# Substitutions in a nanobody against a Corallococcus DUF2379 protein

The site on this DUF2379 domain-containing protein from Corallococcus posed a problem of mixed chemistry. Its helices placed acidic and basic side chains among leucines, tyrosines and histidines, so a binder had to cover nonpolar surface while finding partners for the charges around it. All structures and effects on binding described here were computed and are presumably reasonable guesses, not measurements.

Target sequence: MVEDLEGDWHQLRTLDTRVQQGGTMALDEPLRALLRRAGPSLAMTDSEVEAGLRTPEAAMALLHEMRQRVTEGSRRLGDALHRMYRLRDQGDLDGARQQLRDVLAVEVVPYYRELAEGQLADLD

Starting nanobody sequence: DVQLVESGGGSVQAGGSLRLSCAASGKTVILDAMGWFRQAPGKEREGVAAGFADGSRTYYADSVKGRFTVSLDNAENTVYLQMNSLKPEDTALYYCAASTKYLVSVYLPGLFKYWGQGTQVTVSS

A model of the two together, with the target as the first chain:
């Protein structure tokens, strides 16, 4: 499951980048399957995904939203981990914990949330 | 099954430069993230540099920032670590690491699923 997930996320990012650079996208069965498979991993309901599959324009918007959840989640958590470990090394454990709490206050993507929760628990 | 093979290690005087390479081979897997870690005798393994194959973001340990540069050659499935202004404190066994996940950290070796055997770098004073 995790390997399939990351392959799907790679495809989402690659395809969205092409579309954002002016490329075209056909709403074909492979694309529909990709968006349906990836939806749960990005905290999207089946209803949200199906609404996005109604037209090519809606599918482009859904694809972009999915891509943004991957890239912004990665940036948010990567930057927070960097700040958290620096603060911990300085002896500021409350500041370190806050970096992870700030992520959890806005993050919806299960993978990024679970990692942040684990790191926060490790700080105790 | 992915295999990572480091090369380019060796001995150099302080102030010198070395360029490490890490080639991925074997079963085709998309590797979104790659990094370099090092371990000196008697010390814990520490992250050196890590980034995404697409070049979007790279993180460096403070101790190497400005001196080391990570780069990627997608055509050869190879990542490099250019090490300039080397110091005796850089002496260590250097490991390449890779992940299928879109997340990197020089502080979290556990994010990386694949690891090389390491290549020795020795910097004499």
């Amino acid at each position: 499951m995790v390997e399939d997930l990351e392959g799907d996320w790679h495809q989402l990012r690659t395809l969205d980048t092409r579309v954002q650079q002016g490329g075209t996208m056909a709403l074909d069965e492979p694309l529909r399957a990709l968006l349906r498979r990836a939806g749960p991993s990005l905290a999207m309901t089946d209803s949200e995904v199906e609404a996005g599959l109604r037209t090519p324009e809606a599918a482009m918007a859904l694809l972009h939203e999915m891509r943004q959840r991957v890239t912004e989640g990665s940036r948010r958590l990567g930057d927070a981990l960097h700040r958290m470990y620096r603060l911990r090394d300085q002896g500021d454990l409350d500041g370190a914990r806050q970096q992870l709490r700030d992520v959890l206050a806005v993050e919806v993507v299960p993978y990024y949330r679970e990692l942040a929760e684990g790191q926060l628990a490790d700080l105790d | 099954d992915v295999q990572l093979v480091e090369s380019g290690g060796g001995s150099v005087q302080a102030g010198g430069s070395l360029r490490l390479s890490c080639a991925a081979s074997g079963k085709t897997v998309i590797l979104d993230a790659m990094g370099w870690f090092r371990q000196a005798p008697g010390k814990e393994r520490e992250g050196v540099a890590a980034g995404f194959a697409d070049g979007s973001r790279t993180y460096y340990a403070d101790s190497v920032k400005g001196r080391f540069t990570v780069s990627l050659d997608n055509a050869e499935n190879t990542v490099y670590l250019q090490m300039n202004s080397l110091k005796p404190e850089d002496t260590a066994l250097y490991y390449c690491a890779a992940s299928t996940k879109y997340l990197v950290s020089v502080y979290l070796p556990g994010l990386f699923k694949y690891w090389g055997q390491g290549t020795q770098v020795t910097v004499s004073s």

Numbering is sequential along each chain rather than by an antibody scheme. Every substitution was made in the binder, on the best design so far, termed the parent.

## Trial 1: Y59W and Y102K

Once Y59W and Y102K were introduced, the predicted interaction weakened greatly. In CDR2, Y59 had rested on target G78 and hydrogen-bonded to D79. In CDR3, Y102 had lain against target R13, V70, T71 and S74, with backbone hydrogen bonds to S74 and Y112. The variant had no reliable pose, so its contacts could not be read. Either a bulkier ring at 59 or a positive charge near target R13 might have been responsible.

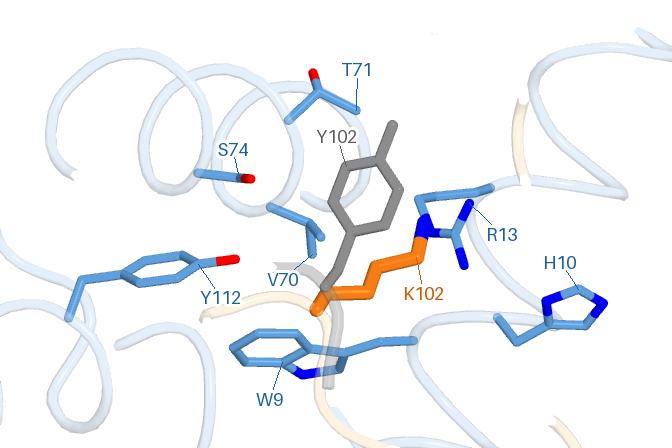
Y102K near target R13, V70, T71 and S74, with the variant laid onto the parent's pose (old side chain gray, new one orange, target residues blue). These views use one predicted model apiece and draw its polar contacts as dashes; only those that persist from model to model count as bonds in the text.

## Trial 2: D54G

D54G lowered the predicted affinity relative to the parent. The CDR2 aspartate had formed a salt bridge with target R13, whereas glycine made no stable contact. Binder L111 gained packing on target L115, but this apparently did not make up for losing a charge partner.

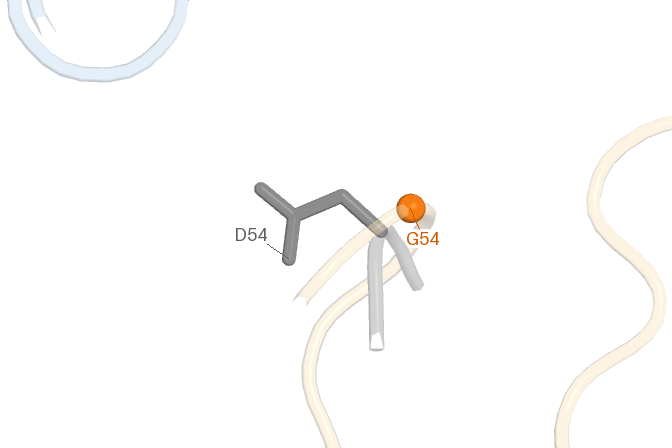
D54G, with the parent laid onto the new pose and no target residue close enough to be drawn.

## Trial 3: K101L

The K101L variant showed better predicted binding and became the parent. In CDR3, lysine had only grazed target E6 and Y111, while leucine packed against both and against L5. Framework residue D62 also gained packing on target R86. Despite the nearby glutamate, position 101 seemed better suited to nonpolar contact than to a charge.

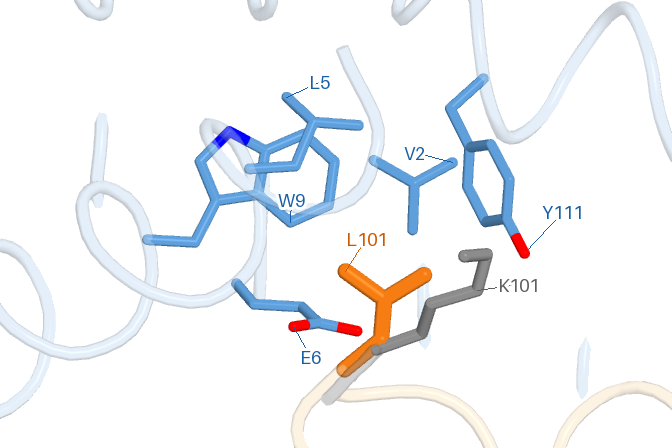
K101L beside target V2, L5, E6, W9 and Y111.

## Trial 4: T100S and V106I

Relative to the parent, T100S with V106I was predicted to favor complex formation, and both CDR3 substitutions were carried forward. Serine kept threonine's hydrogen bond and packing with target E6. The longer isoleucine settled against target H82, which valine had scarcely reached. In CDR2, F52 gained packing on target S74, while D54 formed a salt bridge and S56 a hydrogen bond with target R75. Closer packing at 106 was a plausible cause, although this trial alone could not separate the substitutions.

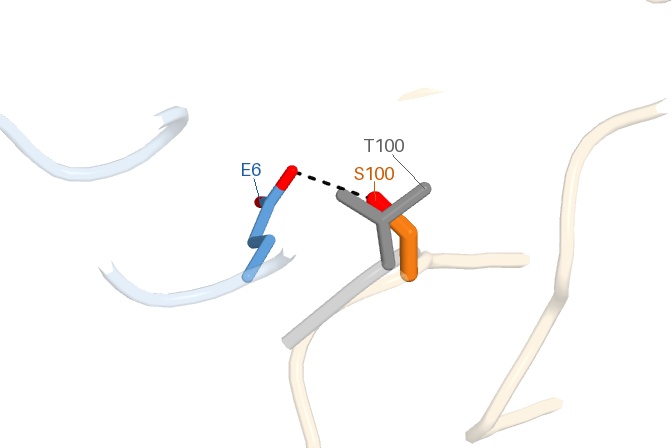
T100S beside target E6.

## Trial 5: Y59N and V104T

Benchmarked against the parent, the Y59N and V104T variant ranked far lower for predicted binding. Y59 had covered target G78, D79 and H82 and hydrogen-bonded to both the side chain and backbone of D79, while V104 in CDR3 had only brushed G78. Neither replacement held a contact, and the CDR2 contacts with target S74 and R75 disappeared. Asparagine was probably too short to replace the tyrosine, though V104T may have contributed.

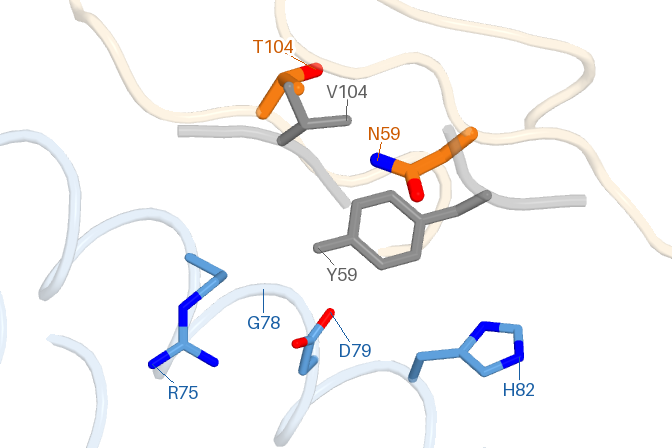
Y59N and V104T near target R75, G78, D79 and H82.

## Trial 6: R57K and S105Y

With R57K and S105Y in place, the modelled interaction became much weaker. R57 in CDR2 had packed on target R75, despite their like charges, and formed a salt bridge with D79. S105 in CDR3 had lain at the edge of target L81. The pose shifted, and neither new residue kept a contact. Lysine may have been a poor substitute for arginine's flat guanidinium group, or tyrosine too large for position 105.

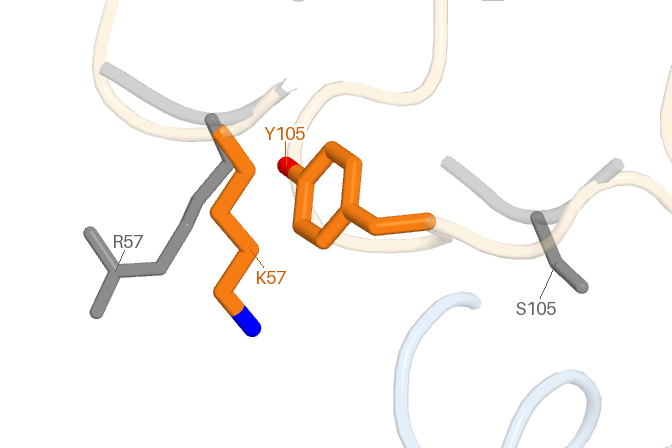
R57K and S105Y, with the parent laid onto the new pose and no target residue close enough to be drawn.

## Trial 7: S100N and Y102L

S100N with Y102L decreased the computed affinity. Asparagine still touched target E6 but lacked serine's hydrogen bond. Leucine retained the packing on target R13, T71 and S74 and the backbone bond to S74, but lost tyrosine's hydrogen bond to R75. Each substitution thus removed a hydroxyl and a polar contact, and either could have explained the decline.

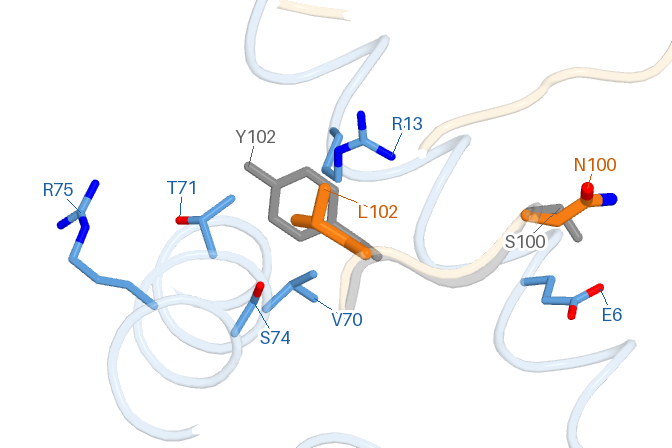
Y102L and S100N among target E6, R13, T71, S74 and R75.

## Trial 8: R57Y and S100T

The R57Y and S100T variant showed much poorer predicted binding. Threonine preserved the contacts with target E6. Tyrosine at 57 still packed on target R75 but gave up the salt bridge to D79, and binder D54 and S56 also released R75. Losing the arginine therefore looked the likelier cause.

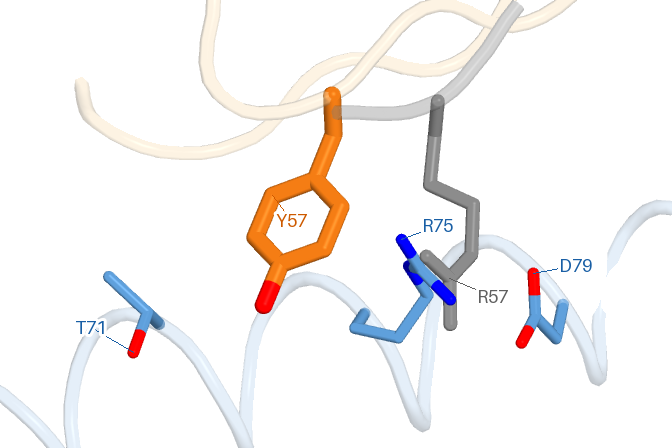
R57Y near target T71, R75 and D79.

## Trial 9: S100T

S100T alone seemed to leave predicted complex formation about the same, and serine was retained. Threonine packed less on target E6 but kept the hydrogen bond, suggesting that either small hydroxyl residue would serve. This result pointed to V106I as the source of the gain in trial 4, and to R57Y as the source of the loss in trial 8.

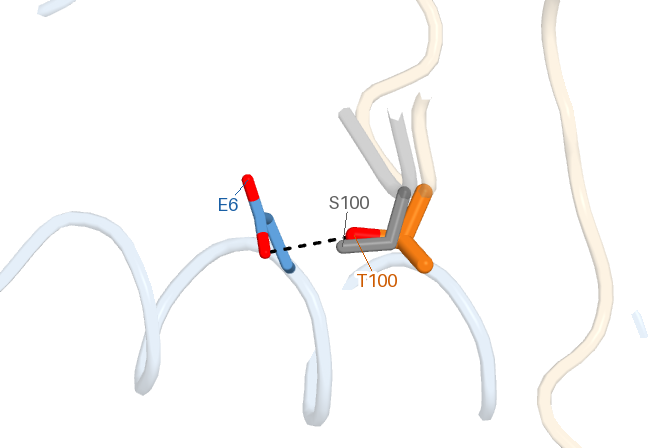
S100T beside target E6.

## Trial 10: S105T and K113Y

Against the parent, the variant with S105T and K113Y ranked far lower for predicted binding. Threonine packed on target L81 more fully than serine had. At the end of CDR3, however, the salt bridge from K113 to target E6 gave way to a tyrosine that merely skimmed V2 and E6. Binder D54 and S56 also lost target R75. The missing charge pair was the more evident explanation, but it was not tested alone.

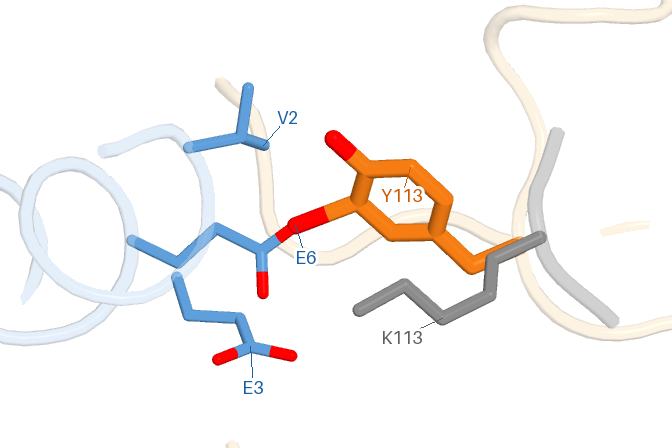
K113Y near target V2, E3 and E6.

## Trial 11: S100N and S105N

Once S100N and S105N were introduced, the predicted interaction weakened. N100 again failed to hydrogen-bond to target E6. N105 gained packing on target L81, but binder L108 lost its contact with that residue, and Y107 lost target H82. A larger side chain at 105 may have displaced its neighbors, although the missing bond to E6 was an equally plausible cause.

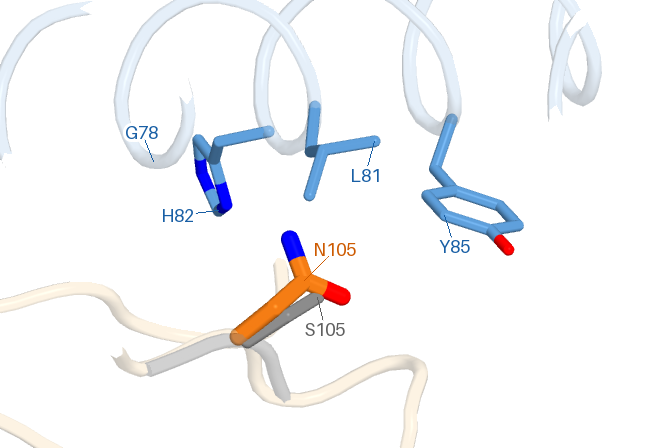
S105N among target G78, L81, H82 and Y85.

## Trial 12: S99H

S99H roughly matched the parent in predicted affinity and was not kept. Neither serine nor histidine at this CDR3 position made lasting contact with the target. Binder Y102 and L103 gained packing on target W9 and L81, respectively, while F52, D54 and S56 lost their contacts with target S74 and R75. Those CDR2 contacts could apparently be traded for others at little cost.

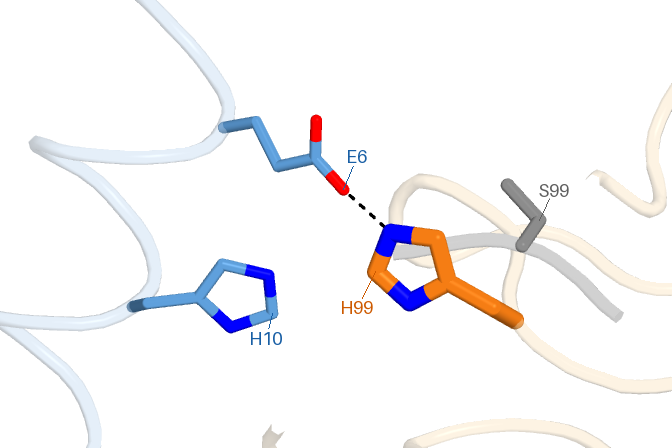
S99H near target E6 and H10.

## Trial 13: L111M

The L111M variant showed poorer predicted binding. In CDR3, leucine had lightly touched target Y111 and L115, and methionine packed more fully on L115. Elsewhere, binder D54 and Y102 lost their polar contacts with target R75, and L103 left target S74. The flexible methionine may have changed how the loop sat, but its own contacts did not explain the decline.

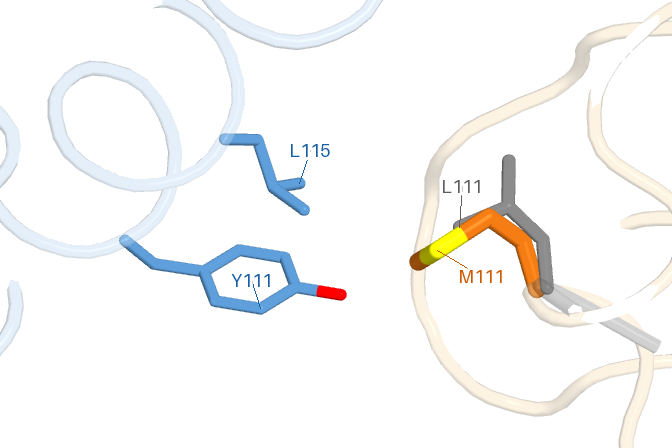
Binder L111M beside target Y111 and L115.

## Trial 14: D32Q and I106Q

Relative to the parent, D32Q with I106Q was predicted to disfavor complex formation. D32 in CDR1 had a hydrogen bond to target H10 and a salt bridge to R13, whereas neutral glutamine offered only a hydrogen bond to R13. Glutamine at 106 made only marginal contact with target H82. A weaker charge interaction and poorer nonpolar packing could each have contributed.

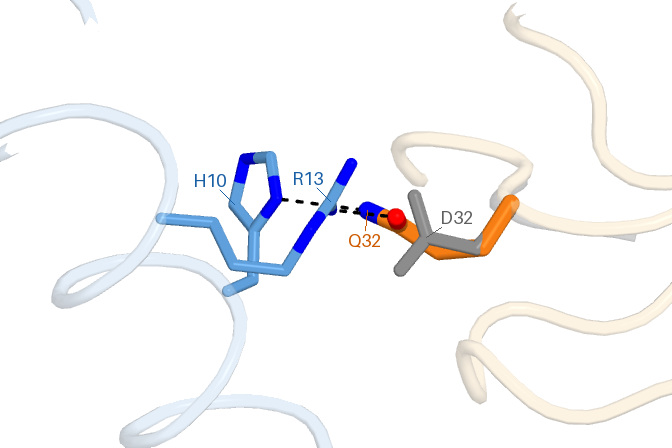
D32Q beside target H10 and R13.

## Trial 15: L101F

The L101F variant ranked about equally with the parent for predicted binding, and leucine was retained. Phenylalanine kept the packing on target E6 and Y111 and extended it to L5 and W9, while the CDR2 contacts with target S74 and R75 were lost. Position 101 thus appeared to accept a larger hydrophobic group without net benefit.

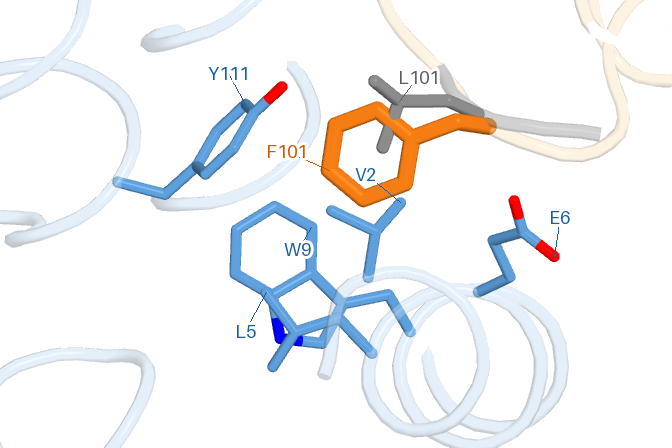
L101F beside target V2, L5, E6, W9 and Y111.

## Trial 16: D32Y and Y59F

When D32Y and Y59F were introduced, the modelled interaction weakened sharply. Y32 packed on target H10 and R13 and hydrogen-bonded to H10, but could not form the salt bridge. F59 preserved the packing on target G78, D79 and H82 but, lacking a hydroxyl, lost the hydrogen bonds to D79. Packing seemed unable to replace these polar interactions, although the share due to each substitution was unknown.

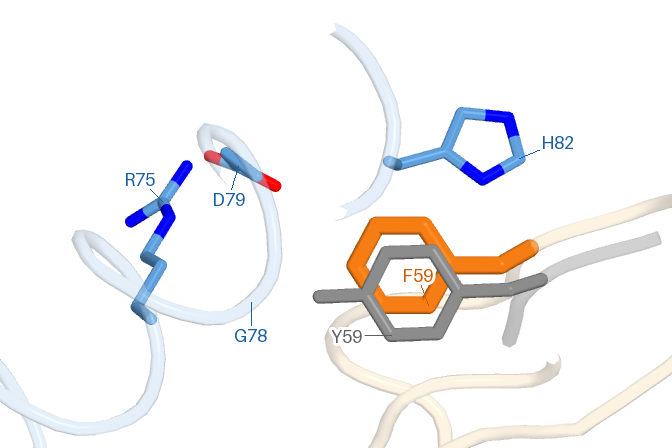
Y59F near target R75, G78, D79 and H82.

## Trial 17: L103G

L103G decreased the predicted affinity relative to the parent. The CDR3 leucine had packed on target S74 and L77, while glycine made only a backbone hydrogen bond to S74. Its neighbors rearranged, with binder L101 losing packing on target Y111 and gaining V2, and Y102 losing R13 and gaining W9. The leucine probably both covered nonpolar surface and steadied the loop.

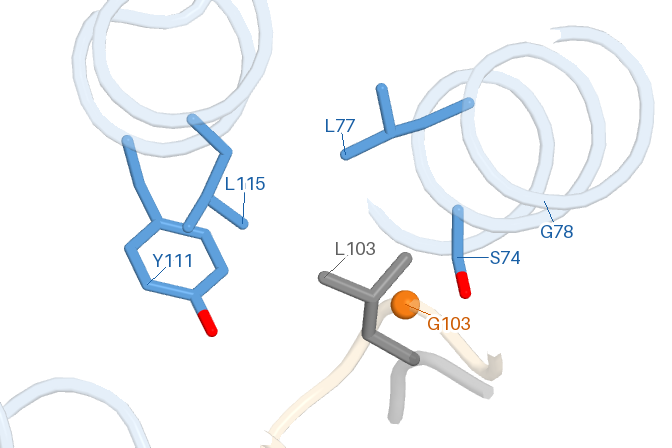
L103G near target S74, L77, G78, Y111 and L115.

## Trial 18: I106V and Y107F

The I106V and Y107F variant showed far poorer predicted binding. Valine lost the contact with target H82, consistent with the earlier inference favoring isoleucine. Also in CDR3, F107 packed on target H82 and Y85 as tyrosine had. Binder D54 switched its salt bridge from target R75 to R13, and framework K65 came near the like-charged target R86. The reversion at 106 probably contributed, but an effect of the missing hydroxyl at 107 could not be excluded.

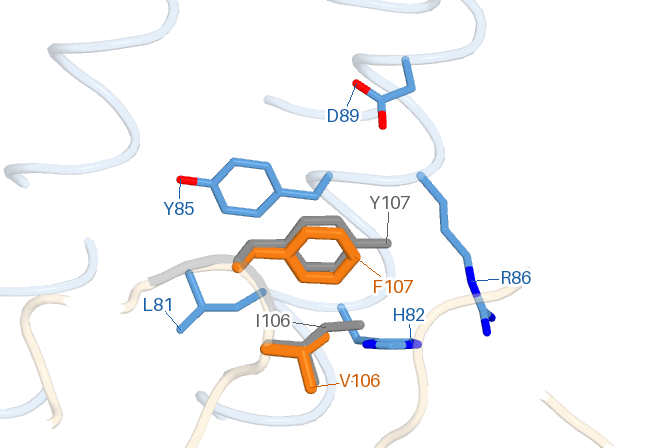
Y107F and I106V near target L81, H82, Y85, R86 and D89.

## The final design

The best design was the parent established in trial 4, carrying T100S, K101L and V106I. It had a confidently modelled interface and was predicted to bind far better than the starting nanobody.

Final nanobody sequence: DVQLVESGGGSVQAGGSLRLSCAASGKTVILDAMGWFRQAPGKEREGVAAGFADGSRTYYADSVKGRFTVSLDNAENTVYLQMNSLKPEDTALYYCAASSLYLVSIYLPGLFKYWGQGTQVTVSS

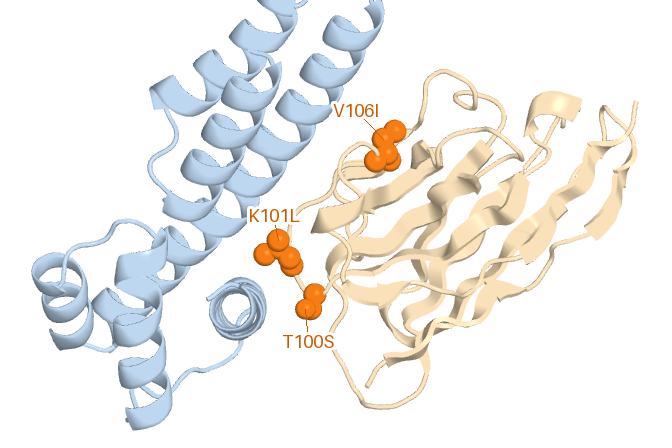
The whole final complex, with the target pale blue, the binder pale orange and side chains that differ from the start as orange spheres.

## What this target wants from a binder

The predictions favored nonpolar CDR3 side chains against the helices: leucine or phenylalanine at 101 against target Y111, leucine at 103 against S74 and L77, and isoleucine at 106 against H82. Binder Y102 lay across target R13, T71 and S74, while Y107 and L108 covered the region around target Y85.

Around this packing, the predictions favored partners for the target's charges. Binder D32 paired with target R13, D54 with R75 or R13, R57 and the Y59 hydroxyl with D79, and K113 and a serine or threonine at 100 with E6. Framework D62 paired with target R86 but was never varied. Much of this evidence came from double substitutions, so the individual contributions remained uncertain.

The predictions argued against removing these charges or hydroxyls, placing glycine at 54 or 103, or using methionine at 111. Every variant that enlarged position 105 also fared worse, though always alongside another substitution. Added packing appeared useful only where the surrounding interactions survived it.